Student: The target is a DUF2653 domain-containing protein from Kurthia.

Target sequence: MEQLILDEQEVINALCTYHARQKNLIPEDVMIELMYDDHDGREPEEFGAEAEVDNEVVTYQKGDMIQAIRNWVNFEYNIDQFSAIVKLAFNEEQGIYAIVE

Starting binder sequence: NKKYYLGGLVVEELPGTPKEQRIFRIRHFLKVWFMSVRKKTKNPEKIREIKEELMREFNVEALKKLSIKELYDLMEDIADYYKYLRRKFVENQ

Computed backbone of the complex, before any changes:
């Protein structure tokens, strides 16, 4: 399968939709903060996110982010969520992005 | 056709490079977070003053000097500071 790249905003959109569905909210109301820590190379890099609506905050770990992206690519790109391999990545040109294979 | 969600704002395309978009998000979150505190605090003028100082300190030109990694680090620091302000001026007043 060809590789699909999701930029930072699409990762954010995936999380907005994921959070809104779980809480019966509107995706437009969700604020997502993405988090990345490279630990100065001392430990494996770490990805995370926080979702906030009306001062209620939920913290998402990498696994939650990957599930949100699986759901998103199934809906937006008609990619089978059970066969897709999703990786989160970071670089200085893109920031946080996702690779879907 | 794709819409982008920014916490109360919907756009069809966020302009600029990835770094410029990150800078926009930082400044947008500052505005939204401080509005939330201003509406709930007994001291809205102090919150307005703090917001104005932060927006001046973290102006676009200043943020452009940071790397994308440094912008993510800054956003986490700003988020921590916001949580502190909410506790002090909303929850503990």

All structures and binding effects here are computed, not measured.

How does the binder mutant F29Y, K69Q, E76L compare with the start?

Tutor: Predicted affinity falls. In helix 4, Q69 hydrogen-bonds to the target's Y36 backbone but gives up lysine's salt bridge to D38 and contacts with F90 and E92. Those losses may outweigh new hydrogen bonds from Y29 and L76 to target I32 and E33. The start remains the reference.

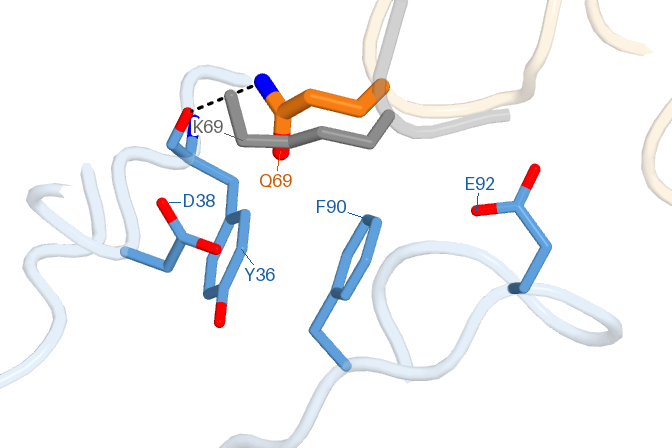
K69Q near target Y36, D38, F90 and E92, with the old side chain gray, the new orange and target residues blue. Throughout, dashed lines are the polar contacts of just the one model drawn; the discussion ignores those that don't recur across predictions.

Student: What about K2E, Y5S and S36T?

Tutor: Predicted affinity falls sharply, and the binder cannot be placed reliably. In its N-terminal loop, K2 ordinarily pairs with target E10, while Y5 lies against N13, C16, P27 and E28. Reversing that charge or removing that ring could each be costly.

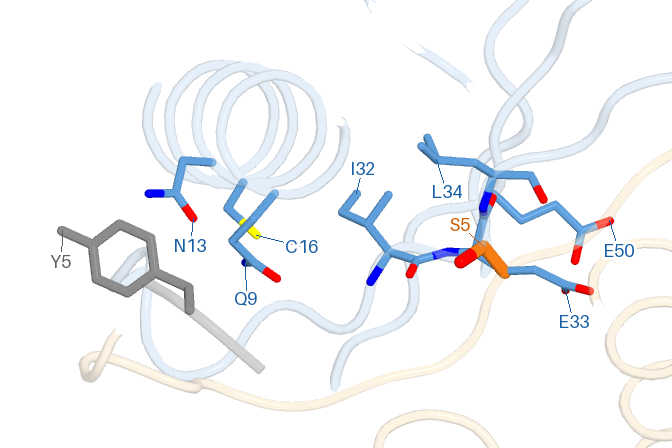
Y5S overlaid on the reference pose, near target Q9, N13 and C16.

Student: And A79R alone?

Tutor: Predicted affinity rises, making this the reference. Alanine in helix 4 only grazes target E33. Arginine's long, positive side chain forms salt bridges with both E33 and E50, neighbors on the target's acidic strands.

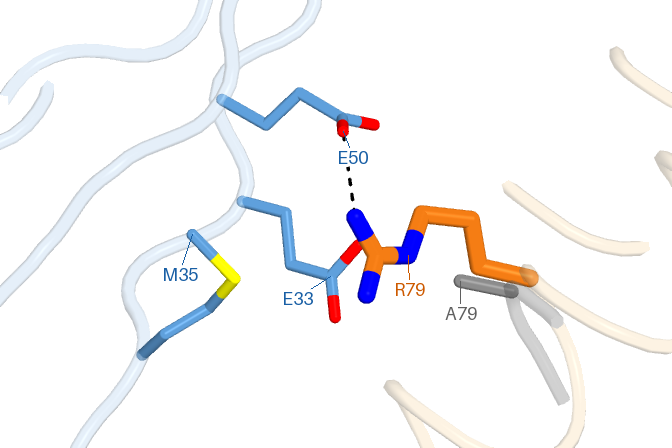
A79R with target E33, M35 and E50.

Student: What do L14M, F29W and R86W do?

Tutor: They lower predicted affinity. M14 still touches target Q9, and W29 in helix 1 still meets M31 and I32, so the larger ring gains no partners. W86 loses arginine's hydrogen bond to target N55, which may contribute.

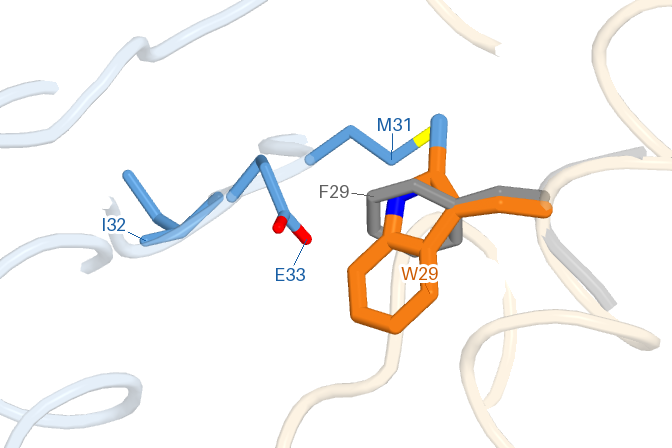
F29W with target M31, I32 and E33.

Student: How does R86Y fare?

Tutor: Predicted affinity holds about level, so the reference stays. Tyrosine rests against target N55 without arginine's hydrogen bond. Binder K40 bonds to N55 instead, perhaps compensating, while Y82 loses its bond to target E52.

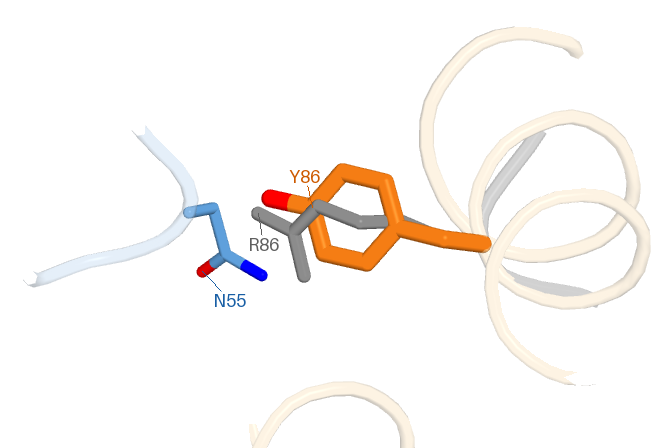
R86Y beside target N55.

Student: What happens with Q21M, S36L and E76M?

Tutor: There is a fall in predicted affinity. Leucine in helix 1 cannot supply serine's hydrogen bond to target N55, and binder R86 loses its bond there too. Those losses may matter, though salt bridges appear elsewhere. The methionines add no partners: M21 skims target Q9, and M76 meets M35 as glutamate does.

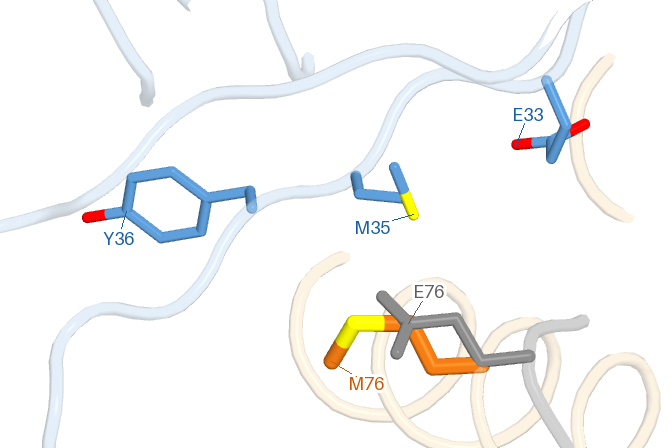
E76M with target E33, M35 and Y36.

Student: And Y5R, K69V, M75L?

Tutor: Predicted affinity falls steeply, with no trustworthy bound arrangement. The mutant removes Y5's broad ring and shortens residue 69, whose lysine reaches target Y36 and F90. Both removals are plausible causes, but neither is separated from M75L.

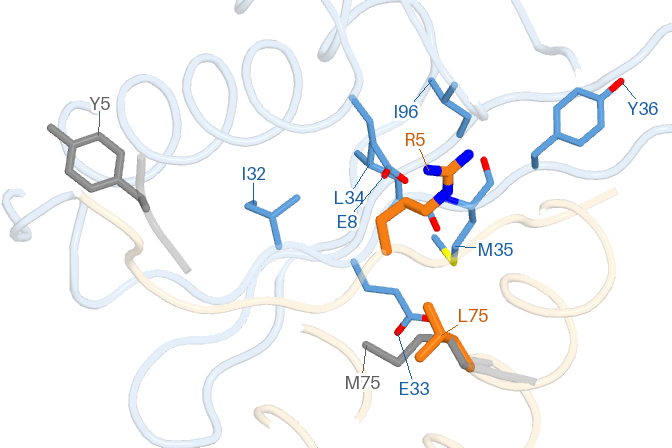
Y5R and M75L overlaid on the reference pose, with target residues including E8, E33 and L34.

Student: How about L6M, G8D and F29I?

Tutor: Here predicted affinity falls. D8 keeps the loop's backbone hydrogen bond to target E28 but brings a negative charge near target D29, probably causing repulsion. I29 trades target I32 for E33, and M6 makes only glancing contacts.

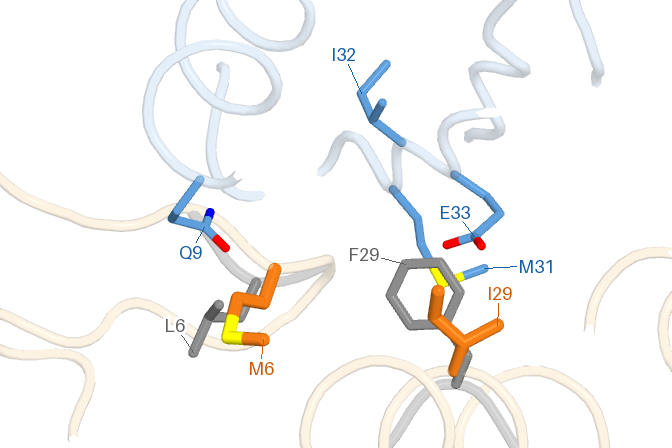
F29I and L6M with target Q9, M31, I32 and E33.

Student: What does W33R do?

Tutor: It leaves predicted affinity essentially unchanged and is not kept. This helix 1 position still touches target M31, and its hydrogen bond to E52 becomes a salt bridge. Lost packing between binder F29 and target I32 may offset that.

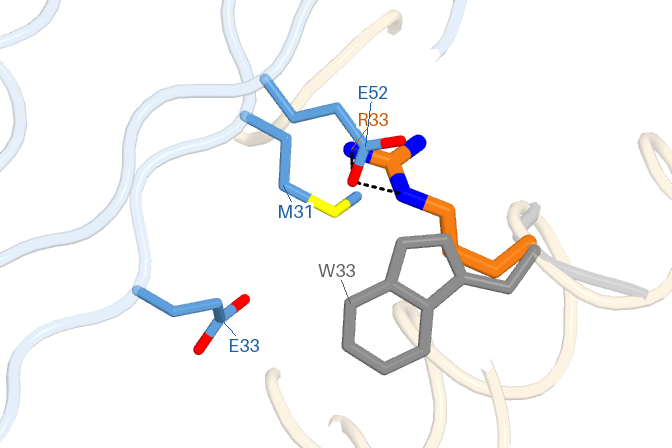
W33R with target M31, E33 and E52.

Student: And M75L, E76A, R79Q together?

Tutor: Predicted affinity falls a long way. Q79 hydrogen-bonds to target E33 and E50, but being neutral, it forms neither salt bridge. That likely matters, given the A79R result. A76 also loses contact with target M35, while L75 stays against E33.

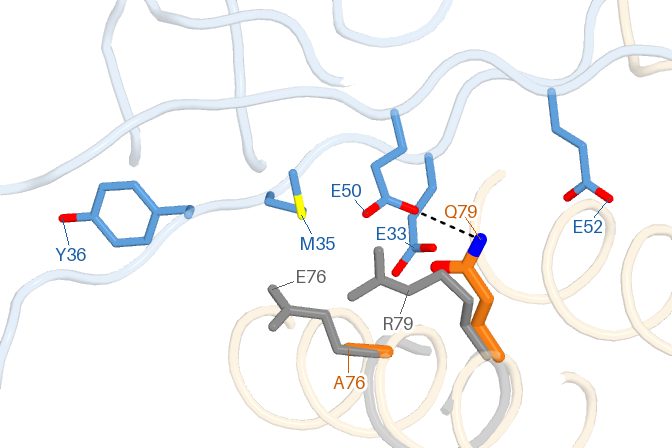
R79Q and E76A with target E33, M35 and E50.

Student: What comes of K3G, Y4D and L14Y?

Tutor: A fall in predicted affinity. Loop residues 3 and 4 lose their contacts with target N13 and Q9, and neighboring K2 lets go of E10 and Y77. Y14 merely preserves leucine's contact with Q9. The binder's tip seems to come loose.

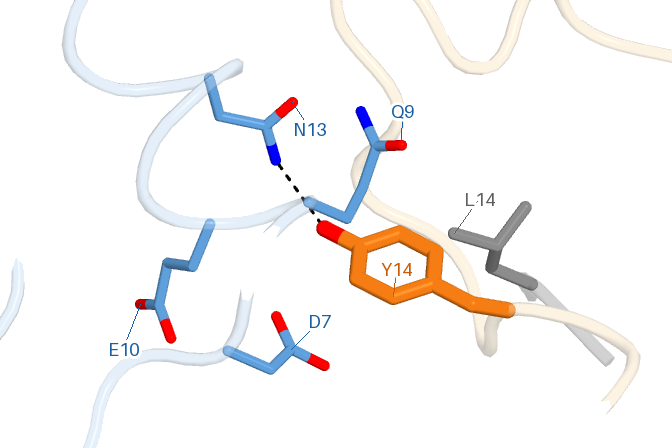
L14Y with target D7, Q9, E10 and N13.

Student: What about L9I?

Tutor: Predicted affinity barely moves, so the reference stands. Either side chain only brushes target E28, suggesting that this loop position contributes little directly.

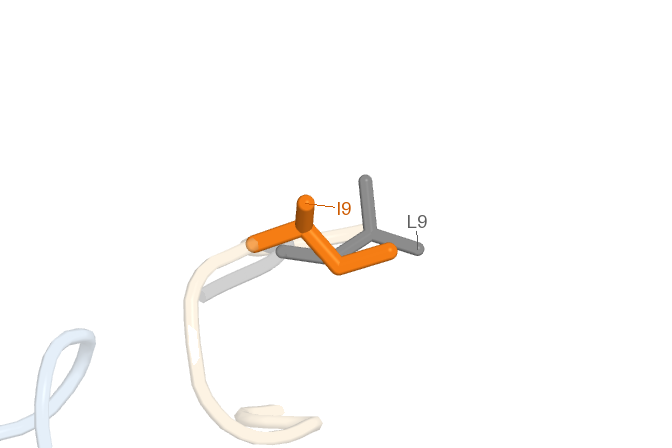
L9I, with no target residue near enough to draw.

Student: And L14I, R25L, Y82R?

Tutor: Predicted affinity falls heavily, and the binder's placement becomes uncertain. In helix 1, R25 normally forms a salt bridge with target E8 and a hydrogen bond with Q9; leucine can do neither. Y82, which bonds to target E52 and N55, is also replaced, so the cause remains ambiguous.

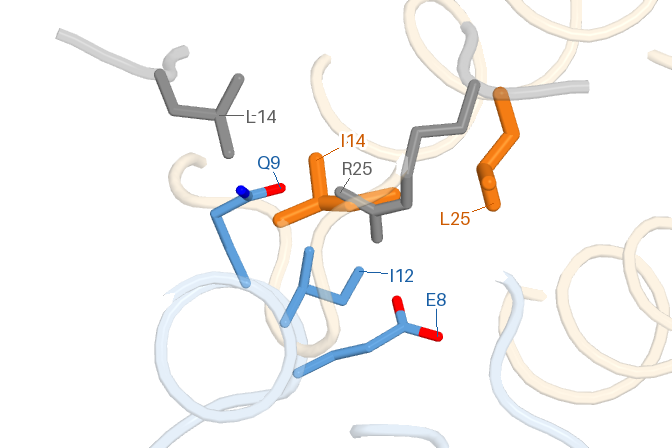
R25L and L14I overlaid on the reference pose, with target E8, Q9 and I12.

Student: How do L14H, Y82F and K83R compare?

Tutor: Predicted affinity stays about the same, and they are not retained. H14 keeps contact with target Q9, and R83 keeps lysine's salt bridge to E50. Without the hydroxyl, F82 loses its bonds to target E52 and N55. These may be dispensable, or offset by binder R86 pairing with E52.

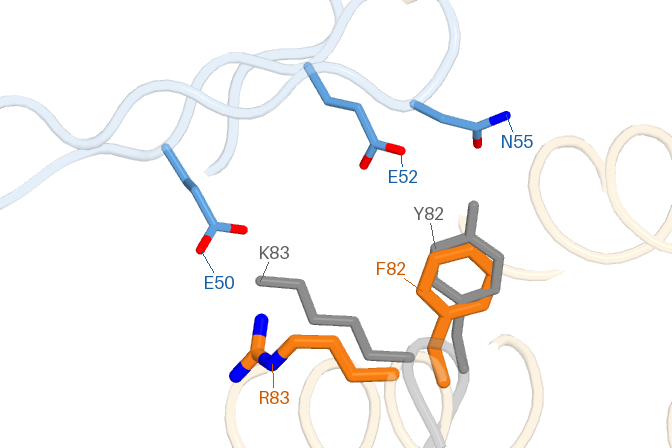
Y82F and K83R with target E50, E52 and N55.

Student: What about E13K, R38E and K83R?

Tutor: Predicted affinity rises, and this becomes the reference. In helix 4, R83 now bridges both target E50 and E52 and lies against V57. K13 skims target Q9, and residue 38 has no lasting contact either way. Arginine's reach may help, but the previous mutant also carries it without gain, so the credit belongs to the combination.

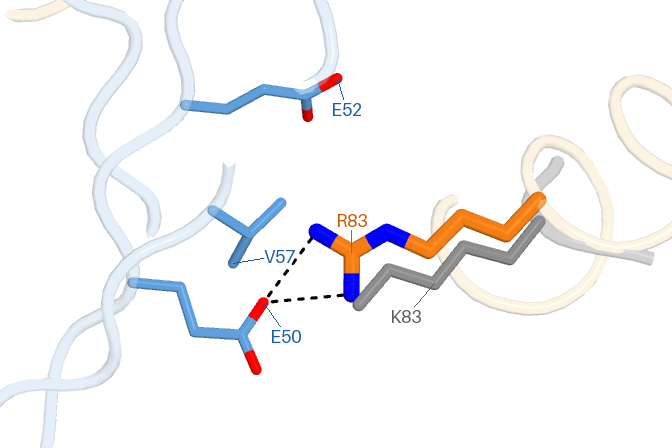
K83R with target E50, E52 and V57.

Student: And K31G, M75Q, R86Y?

Tutor: Again predicted affinity rises, and all three are kept. Y86 gives up arginine's salt bridge to target E52 but still packs against and hydrogen-bonds to N55, which binder K40 now also reaches. Q75 touches target E33 as methionine does, and residue 31 stays off the interface. R86Y alone is neutral on the earlier reference, and these contacts do not clearly explain the gain.

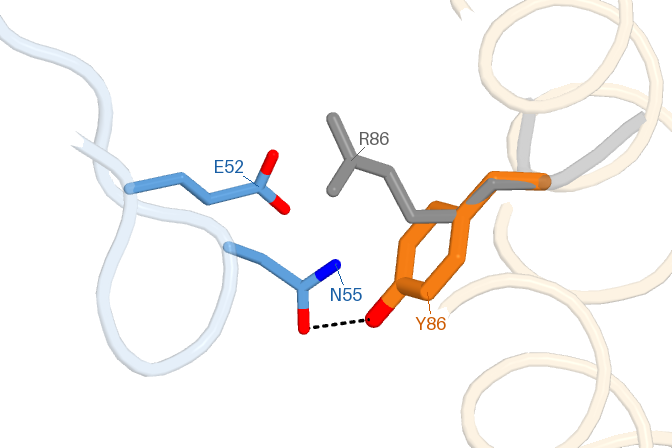
R86Y with target E52 and N55.

Student: Which design is best overall?

Tutor: This last one, with predicted affinity far above the start. It carries E13K, K31G, R38E, M75Q, A79R, K83R and R86Y.

Final sequence: NKKYYLGGLVVEKLPGTPKEQRIFRIRHFLGVWFMSVEKKTKNPEKIREIKEELMREFNVEALKKLSIKELYDLQEDIRDYYRYLYRKFVENQ

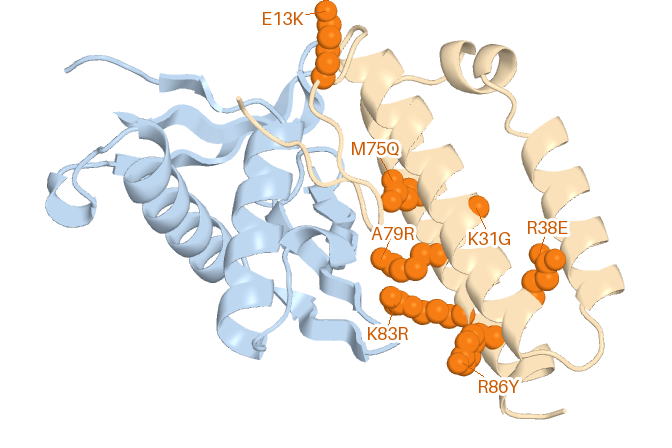
The final complex, with the target pale blue, the binder pale orange and side chains differing from the start as orange spheres.

Student: What does this target want from a binder?

Tutor: The predictions favor long, positive side chains facing its glutamates: R79 against target E33 and E50, the clearest single gain, and R83 against E50 and E52. Binder R22 and R25 likewise meet target E8, and K2 meets E10.

They also favor keeping aromatic packing: Y5 against target N13, C16 and P27, and F29 against M31 and I32. Binder Y72 and I68, never varied, cover the hydrophobic patch around target F90, with K69 alongside at Y36. Tyrosine or arginine suits position 86 beside target N55, and tryptophan or arginine suits 33.

Avoid neutralizing R79 or R25, shortening K69, replacing Y5, or adding acids to the N-terminal loop, although the evidence for these cautions comes from combined substitutions.